The target is an F5/8 type C domain-containing protein from the bacterial family Pirellulaceae. The site is a cluster of loops rich in tryptophan, tyrosine and proline, and the binder is a nanobody.

Target sequence: MRTHALTLAAVILCSTTAMLAADDEAKPLPDNSNGLIKEFPGKLKFTCSSYWPTWGPEKAFDGNPVKSWFTARKDAAAFGTKPWVAVEFPQDVTVRRVTILANREPPWQIGYTILVGRLELLDAKGEVLFHRDDEVGGERMDMEVRPRKPIAGVRTVRFTSHKDEGDQNPYEDVAIGEMMVE

Starting nanobody: QVQLVESGGGLAQAGGSLRLSCAASGRILSDFPMAWFRQPPGKEREFVAAGYWKSSRYYYADSVKGRFTISRDNAKNTVYLQMNSLKPEDTAVYYCAAFERPEDSDPPVLSYWGQGTQVTVSS

Backbone model:
């Protein structure tokens, strides 16, 4: 069995409309029944610093942690850039919890991890309402952020890599499997 | 193009060992993520193990972790799967695969697969 494709991706600053275009012995994945992403079907805007074709920013929000957003080559903190991915809601929302699941997409599970990142909750004017810098923990490098109280007035949730493994893989990129916003 | 040729399959008893080899030709394996997959009888192909080209880190499916070891010999352009403590559930056709992600392709993944080698583990 054989799959063949011939073209190369370019580094782009990207914007997409939410499509708007076994491991049975592993640790359980977090519950992905988040309420905010699913509350606005077809109305979310996904943006990112860059992506590989067919691994765009929407993959970070599709409820499938084994299908990831991947940056373009050299869009990684290891190469001096600030890779980021974001979701913009069609209206202000109140955010109680953000969970970021590390990339689990076979066969690229190792060498694409964001090690330190910044979560930002932004208002409609792009001003930061809340941020958290944190290390990704555990074998899967997952991250959970719970503000002390819910953050109202949020229009955009953005995650930016500050330290990563982009120089530890042959494609020189980084990925996350899922961002869950509740 | 990469051509992959597996060898080392066969019949083993439960608790036994086999070593699979995957020799590549056409391109240098050190530039690609490589993986082993398997297809048990009547089931879909499932991930077994992957090697990472710049480090000694490896990822294993939980069902084989601690029993199987993937390794590489870049000078021989060859990837290995050492299978210890074999169980009847390990019975499958084992495939070696190499993956290339071109930056702008649609579809973006080139995958190169061997023809597979049968491993049968009897109780």
């Amino acid at each position: 069995m054989r799959t063949h494709a011939l073209t190369l991706a370019a580094v782009i600053l990207c914007s997409t409309t939410a499509m708007l275009a076994a491991d049975d012995e592993a640790k359980p994945l977090p519950d992905n029944s988040n309420g905010l992403i699913k509350e606005f079907p077809g109305k979310l805007k996904f943006t990112c610093s860059s992506y590989w074709p067919t691994w765009g920013p929407e993959k970070a929000f599709d409820g499938n942690p084994v299908k990831s957003w991947f940056t373009a080559r050299k869009d990684a903190a290891a190469f001096g850039t600030k890779p980021w991915v974001a979701v913009e809601f069609p209206q202000d929302v109140t955010v109680r919890r953000v969970t970021i699941l590390a990339n689990r997409e076979p066969p690229w599970q190792i060498g694409y991890t964001i090690l330190v990142g910044r979560l930002e909750l932004l208002d409609a004017k792009g001003e930061v309402l809340f941020h958290r810098d944190d290390e990704v923990g555990g074998e899967r490098m997952d991250m959970e952020v719970r503000p002390r109280k819910p953050i109202a007035g949020v229009r955009t949730v953005r995650f930016t890599s500050h330290k990563d493994e982009g120089d530890q893989n042959p494609y020189e990129d980084v990925a996350i499997g899922e961002m869950m916003v509740e | 193009q990469v051509q992959l040729v597996e060898s080392g399959g066969g019949l083993a008893q439960a608790g036994g060992s086999l070593r699979l080899s995957c020799a590549a030709s056409g391109r240098i394996l050190s530039d690609f993520p490589m993986a082993w997959f398997r297809q048990p009888p009547g089931k879909e192909r499932e991930f077994v193990a992957a090697g990472y080209w710049k480090s000694s880190r490896y990822y294993y499916a939980d069902s084989v972790k601690g029993r199987f070891t993937i390794s590489r010999d870049n000078a021989k352009n060859t990837v290995y799967l050492q299978m210890n403590s074999l169980k009847p559930e390990d019975t499958a056709v084992y495939y070696c695969a190499a993956f290339e992600r071109p930056e702008d392709s649609d579809p973006p993944v080139l995958s190169y697969w061997g023809q597979g080698t049968q491993v049968t583990v009897s109780s």

Nothing here was measured: every structure and outcome comes from a prediction model. Residues are numbered sequentially along each chain, not by an antibody scheme. Each round edits the working design, the best nanobody so far, and is compared with it.

## Round 1: R101H/P102D

In the binder's CDR3, Arg101 lies against target Trp52, Trp108 and Tyr171 and forms a salt bridge with Asp173. Binder Pro102 only grazes Trp52. The variant is predicted to bind worse, with no reliable placement on the target. Histidine is shorter and mostly uncharged, so it may not sustain the bridge.

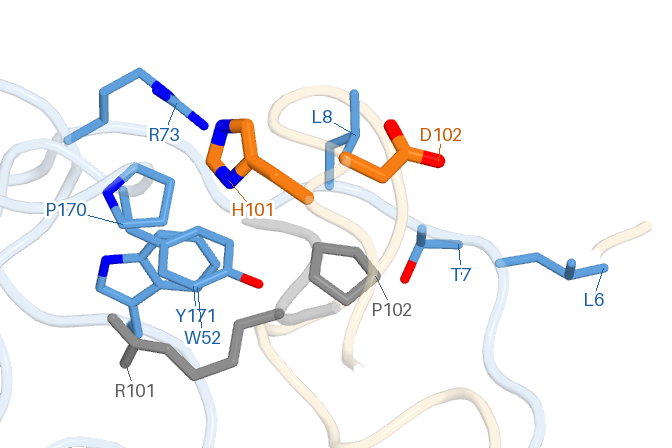
R101H/P102D overlaid on the earlier pose near target Trp52 and Tyr171, with old side chains gray, new ones orange and target residues blue. These views use one predicted model apiece and draw its polar contacts as dashes; a bond that most other predictions lack is treated as absent in the text.

## Round 2: Y52R/Y59L/L110E

In CDR2, binder Tyr52 hydrogen-bonds to the backbone of target Gln168 and Asn169, while binder Tyr59 rests on target Gln109 and Ile110. Binder Leu110 has no lasting partner. These edits are expected to reduce affinity, and the model cannot settle on a complex. Removing two aromatic rings from the interface is a plausible cause.

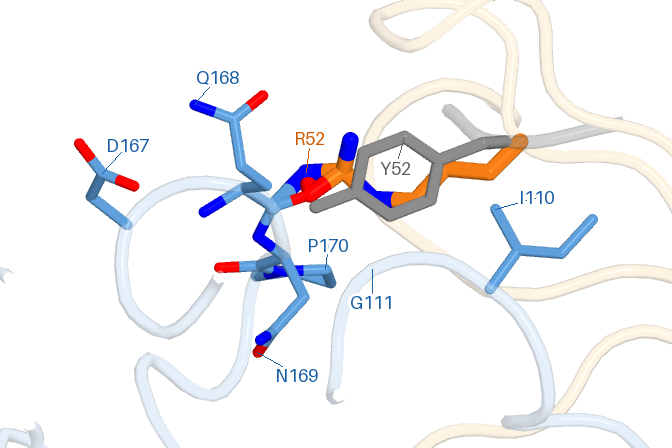
Y52R with target Ile110, Gln168 and Asn169.

## Round 3: P33Y/L110V

Binder Pro33, in CDR1, meets target Trp108, Pro170 and Tyr171, while binder Leu110 makes no stable contact. Predicted affinity is essentially unchanged, so neither edit is kept. The nanobody moves, and its Tyr33 hydrogen-bonds to the backbone of target Pro107, Gln109 and Ile110. A longer list of contacts need not mean a better design.

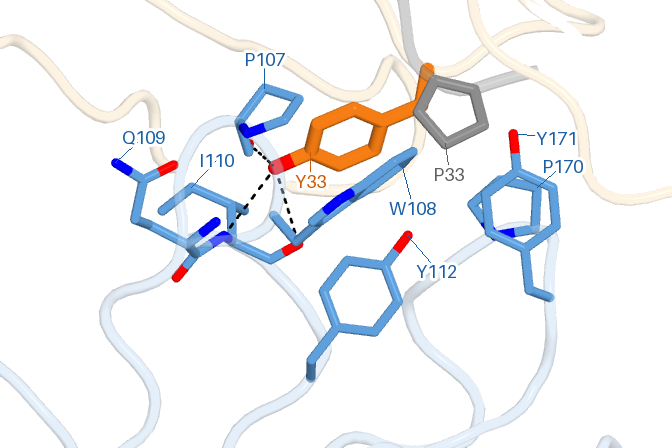
P33Y with target Pro107, Trp108, Gln109 and Ile110.

## Round 4: E103S/S111R

Binder Glu103 forms a salt bridge with target Arg73, and binder Ser111 has no regular contact. The pair is predicted to bind worse, and its position becomes uncertain. Serine cannot make that bridge, but the added arginine could equally be responsible.

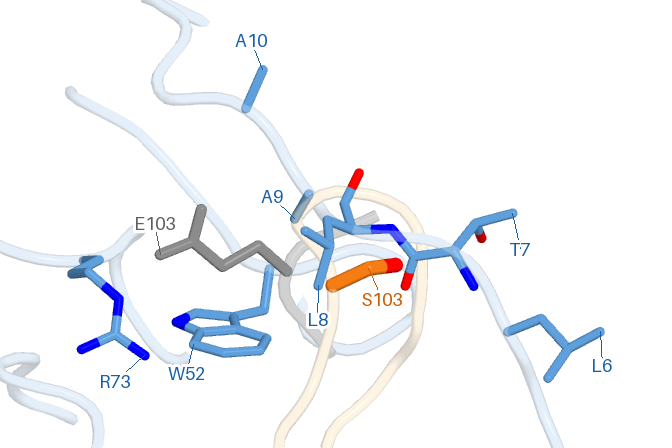
E103S overlaid on the earlier pose, near target Trp52 and Arg73.

## Round 5: Y58E/R101Q

Binder Tyr58 brushes target Ile110, and binder Arg101 links the target's aromatic cluster to Asp173. Changing both is expected to reduce affinity. No dependable complex emerges. Glutamine is neutral, which, together with round 1, suggests that binder position 101 needs a positive charge.

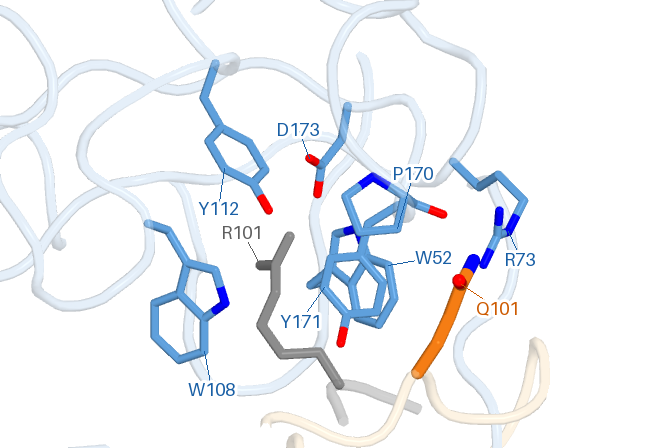
R101Q overlaid on the earlier pose, among target Trp52, Trp108, Tyr171 and Asp173.

## Round 6: P33V/P102D

Binder Pro33 sits against target Trp108, Pro170 and Tyr171, and binder Pro102 is at the edge of target Trp52. This variant is predicted to bind far better and becomes the working design.

The nanobody resettles with Val33 on target Pro107 and Trp108, while its Asp102 remains peripheral. Binder Asp31 now reaches target Pro170 and Tyr171, making a backbone hydrogen bond to Tyr171 as binder Phe99 loses one. Valine's compact hydrocarbon plausibly suits the proline and tryptophan rings, though removing either binder proline could also free the backbone.

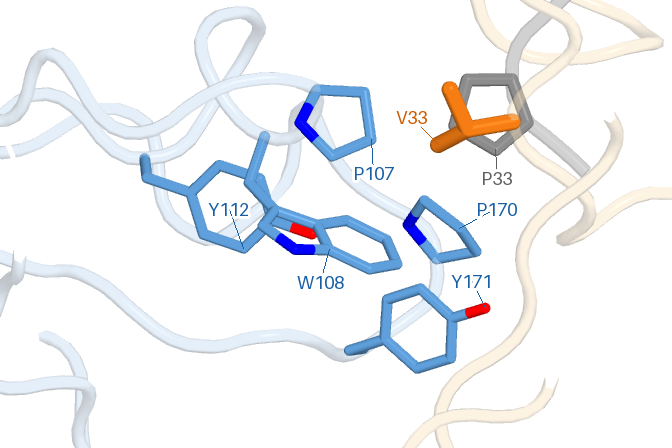
P33V with target Pro107, Trp108, Pro170 and Tyr171.

## Round 7: R101K/E103P

Binder Arg101 now touches target Trp52, Trp55, Phe70, Trp108 and Tyr171, hydrogen-bonds to Tyr112 and bridges to Asp173. Binder Glu103 lies on target Trp52 and Pro53 and pairs with Arg73. The edits are expected to reduce affinity.

Binder Lys101 keeps the Asp173 bridge but loses Phe70 and the Tyr112 bond, Pro103 retains only Trp52, and Asp31 lets go. These losses may add up, but neither edit can be blamed alone.

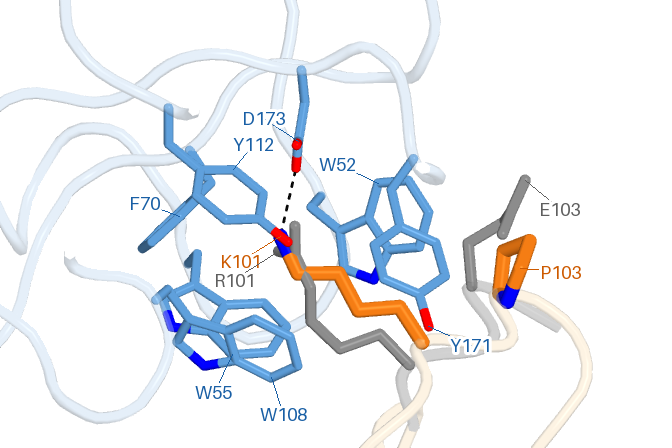
R101K/E103P with target Trp52, Phe70, Tyr112 and Asp173.

## Round 8: D31E/F99I/E100V

Binder Asp31 contacts target Pro170 and Tyr171, binder Phe99 covers target Pro107 and Trp108, and binder Glu100 skims Trp108 and Tyr171. The variant is predicted to bind about as well, and the working design stands. The binder's Glu31 and Ile99 keep their predecessors' partners, and Val100 settles against target Tyr171, perhaps offsetting losses elsewhere.

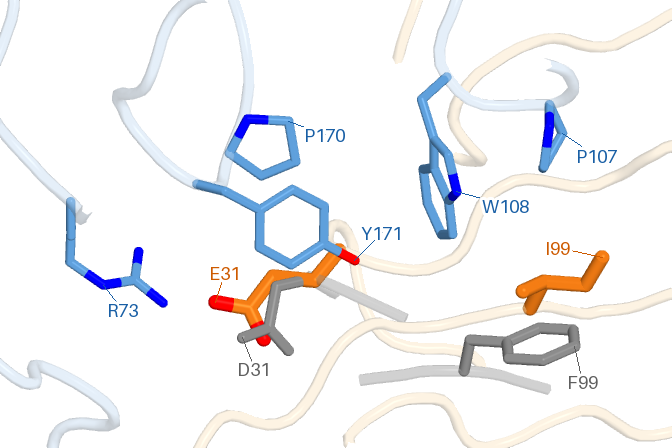
F99I and D31E with target Pro107, Trp108, Pro170 and Tyr171.

## Round 9: Y52F/E103L

Binder Tyr52 hydrogen-bonds to target Tyr112 and the Ile110 backbone, while binder Glu103 pairs with target Arg73. Affinity is expected to stay about level, and the edits are dropped. Binder Phe52 still lies against target Ile110, Tyr112, Asn169 and Pro170, and binder Leu103 against Trp52 and Pro53. Nonpolar contact appears able to stand in for the lost polar bonds.

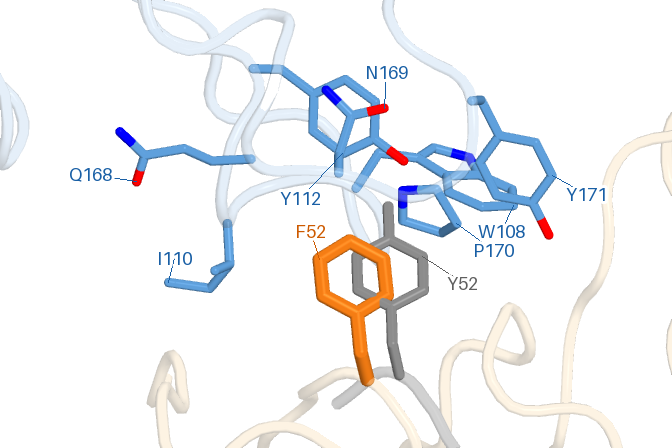
Y52F with target Ile110, Tyr112, Asn169 and Pro170.

## Round 10: D31N/Y59L

Binder Asp31 rests on target Pro170 and Tyr171. Binder Tyr59 touches target Asp23, Gln109 and Ile110 and hydrogen-bonds to Asp24. The result is predicted to bind worse. Binder Asn31 keeps only Tyr171, Leu59 makes just glancing contacts, and framework Phe47 leaves target Pro106. This side of the interface seems to loosen.

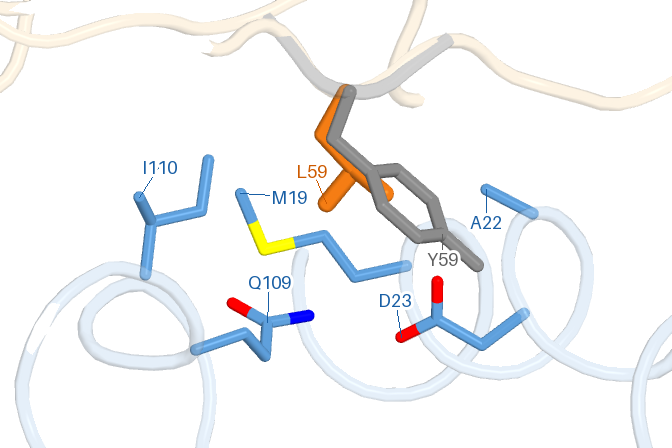
Y59L near target Asp23, Gln109 and Ile110, with the old binder overlaid on the new pose.

## Round 11: Y59N/D102M

Binder Tyr59 spans target Asp23, Asp24, Gln109 and Ile110, whereas binder Asp102 hardly meets Trp52. Replacing them is expected to reduce affinity. Binder Asn59 holds Gln109 and Ile110 but loses the aspartates, and Met102 stays marginal. The cost could lie in those lost contacts or in exposing a greasy methionine.

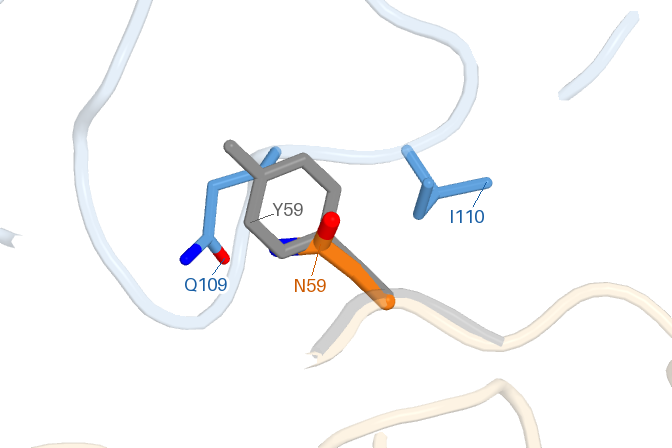
Y59N near target Gln109 and Ile110, with the old binder overlaid on the new pose.

## Round 12: F99I/D102E/E103D

Binder Phe99 lies on target Pro107 and Trp108, while binder Asp102 and Glu103 flank target Trp52, the latter also reaching Pro53 and Arg73. The model predicts worse binding. Binder Ile99 and Glu102 pick up contacts near the target's N-terminus, and Asp103 keeps the Arg73 bridge but loses Pro53. These changes do not clearly explain the decline.

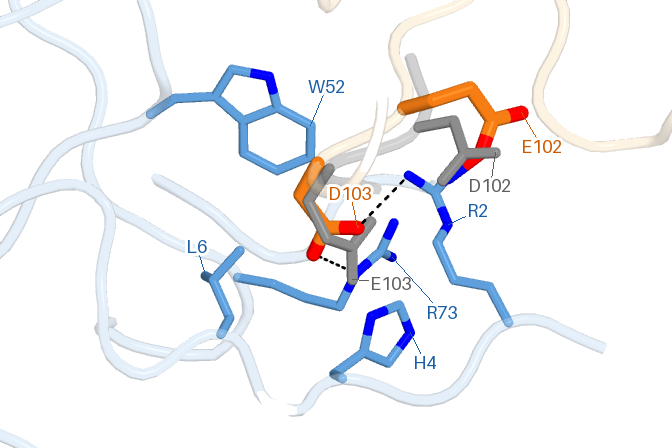
E103D and D102E near target Arg2, Trp52 and Arg73, with the old binder overlaid on the new pose.

## Round 13: R57D/P108L

Binder Arg57 touches target Ile110 and forms a salt bridge with Glu165, and binder Pro108 sits on target Pro53 and Thr54. Predicted binding hardly moves, so the working design stays. Binder Asp57 keeps Ile110, and Leu108 keeps Pro53. Tolerance of a charge reversal suggests that the Glu165 bridge contributes little.

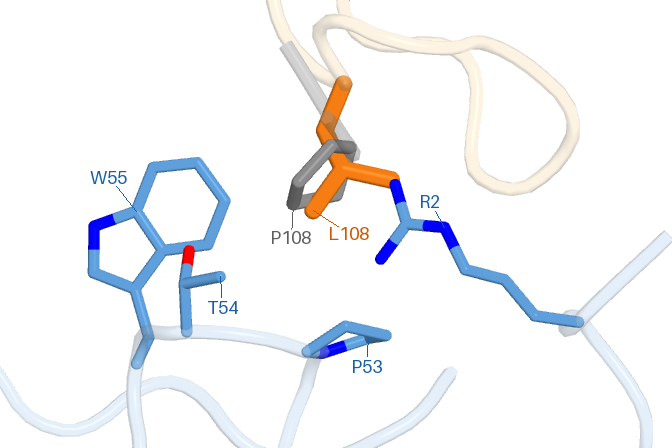
P108L with target Pro53, Thr54 and Trp55.

## Round 14: D31E/F99I

These are round 8's edits without E100V, replacing binder Asp31, on target Pro170 and Tyr171, and binder Phe99, on Pro107 and Trp108. The pair is expected to reduce affinity sharply.

Binder Ile99 keeps its partners, but Glu31 loses its hold. The comparison isolates E100V as a compensating edit in this background, possibly because valine against target Tyr171 steadies the arrangement.

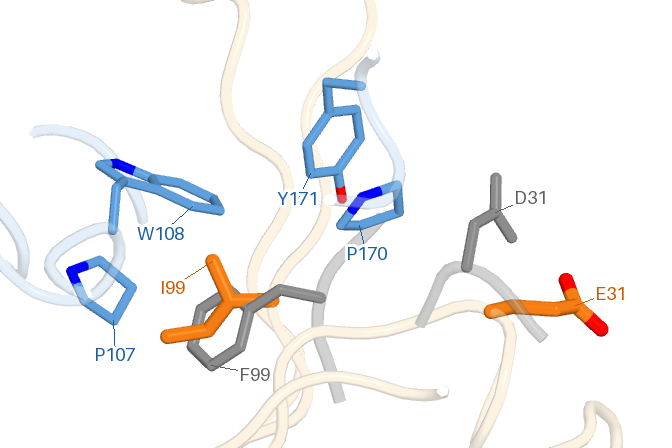
F99I and D31E with target Pro107, Trp108, Pro170 and Tyr171.

## Round 15: V33P/F99I

Binder Val33 and Phe99 share target Pro107 and Trp108. With both replaced, the nanobody is predicted to bind far worse and has no convincing placement. Asp102 is still present in the binder, so it cannot sustain round 6's gain here. That points toward Val33, although F99I clouds the comparison.

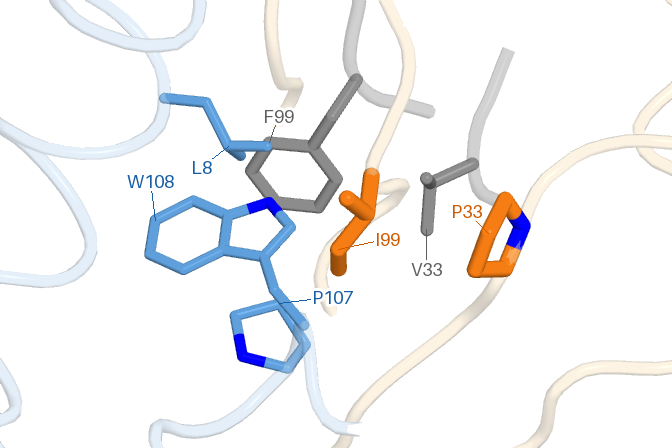
F99I and V33P with target Pro107 and Trp108.

## Round 16: V33T/R101H

Binder Val33 contacts target Pro107 and Trp108, while binder Arg101 reaches through the aromatic cluster to target Asp173. A large drop in affinity is expected.

Binder Thr33 loses Pro107. Binder His101 gains a hydrogen bond to Arg73 but gives up Trp55, Phe70, Trp108, Tyr112 and the Asp173 bridge. Threonine probably brings unwelcome polarity to a nonpolar patch, and histidine seems to lack the necessary reach and charge.

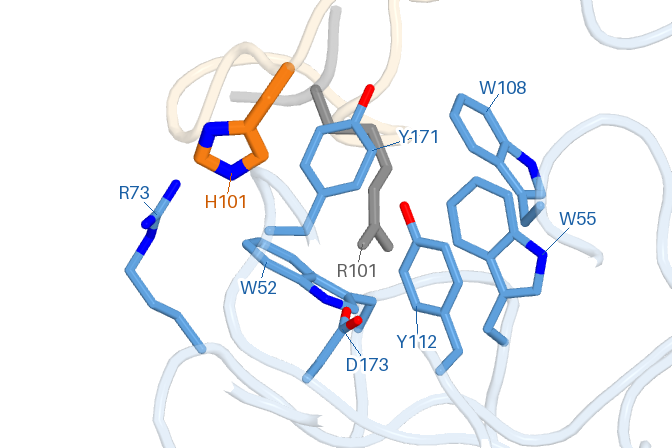
R101H with target Trp52, Arg73, Tyr171 and Asp173.

## Round 17: R101K/V109E

Binder Arg101 sits among the target's aromatic rings, paired with Asp173, and binder Val109 touches target Trp55 and Trp108. The edits are expected to enhance affinity, and both enter the working design.

Binder Lys101 preserves the bridge and most ring contacts. Binder Glu109 stays against both tryptophans and adds a hydrogen bond to Trp108, despite the like charge of nearby target Glu105. Binder Asp31 disengages again. Since R101K also appeared in round 7, the new bond may be what helps, though that variant also carried E103P.

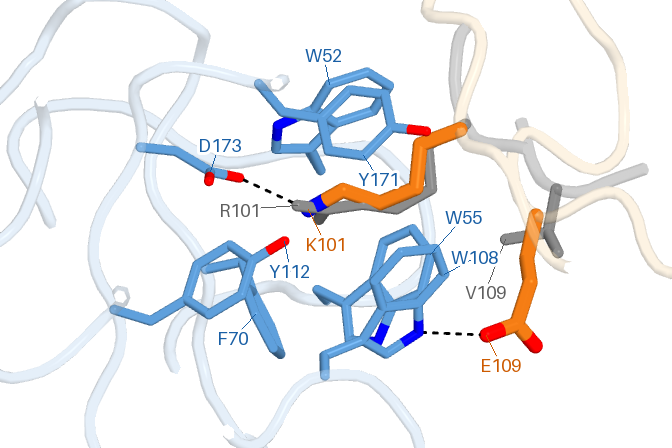
R101K/V109E with target Trp55, Trp108, Tyr171 and Asp173.

## Round 18: D31E/Y59E/E103P

Binder Asp31 now has no stable partner, and binder Tyr59 rests on target Gln109 and Ile110. Binder Glu103 touches target His4 and Trp52 and pairs with Arg73. This variant is predicted to bind better, and all three edits are kept.

Binder Glu31 grazes Tyr171, Glu59 retains both partners, and Pro103 lies on target Trp52 and Pro53 without the salt bridge. As the nanobody shifts, its Tyr52 gains hydrogen bonds to target Gln109 and the Pro107 backbone. That reseating may explain the gain, but no single edit can claim it.

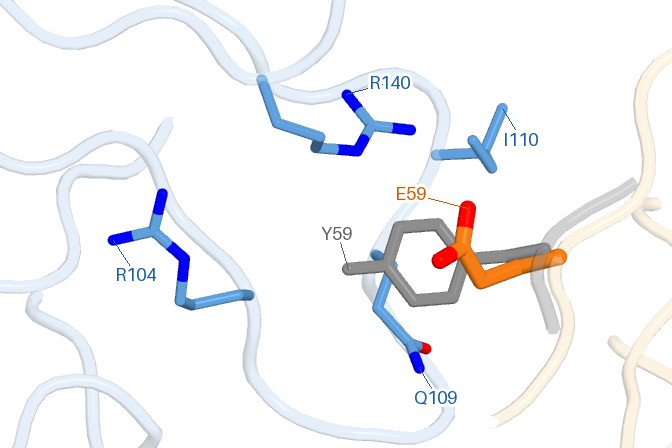
Y59E with target Arg104, Gln109, Ile110 and Arg140.

## What the target wants

The best design overall comes from round 18 and carries D31E/P33V/Y59E/R101K/P102D/E103P/V109E. It is predicted to bind far better than the starting nanobody, with a confidently modelled interface.

Final nanobody: QVQLVESGGGLAQAGGSLRLSCAASGRILSEFVMAWFRQPPGKEREFVAAGYWKSSRYEYADSVKGRFTISRDNAKNTVYLQMNSLKPEDTAVYYCAAFEKDPDSDPPELSYWGQGTQVTVSS

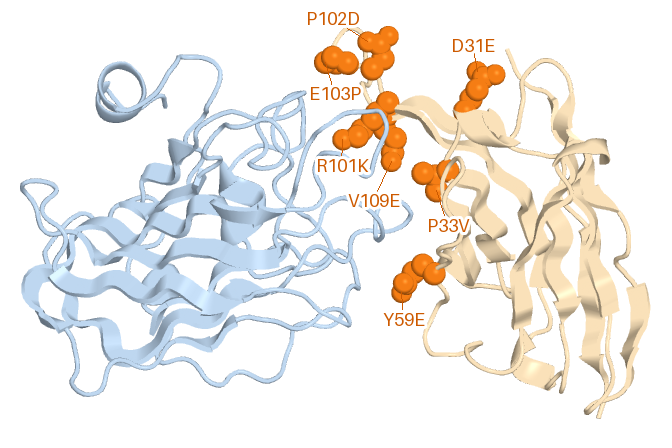
The final complex, with the target pale blue, the binder pale orange and side chains that differ from the start as orange spheres.

The predictions favor a long, positive side chain, lysine or arginine, at binder position 101, lying among the target's aromatic rings and pairing with Asp173. They also favor nonpolar cover for target Pro107 and Trp108, supplied by binder Val33 and Phe99, and a glutamate at binder position 109 that hydrogen-bonds to Trp108.

Around that core, binder aromatics at 47, 52 and 53 meet the target loops carrying Pro107 and Pro170, while binder Pro103 and Pro108 rest against the stretch from target Trp52 to Trp55. The salt bridges to target Arg73 and Glu165 look dispensable.

In the binder, the predictions argue against histidine or glutamine at 101, proline or threonine at 33, leucine or asparagine at 59, and isoleucine at 99 without a compensating edit. All were tested alongside other changes, and context matters: D31E, R101K and E103P each appear both in a variant predicted to bind worse and in the final design.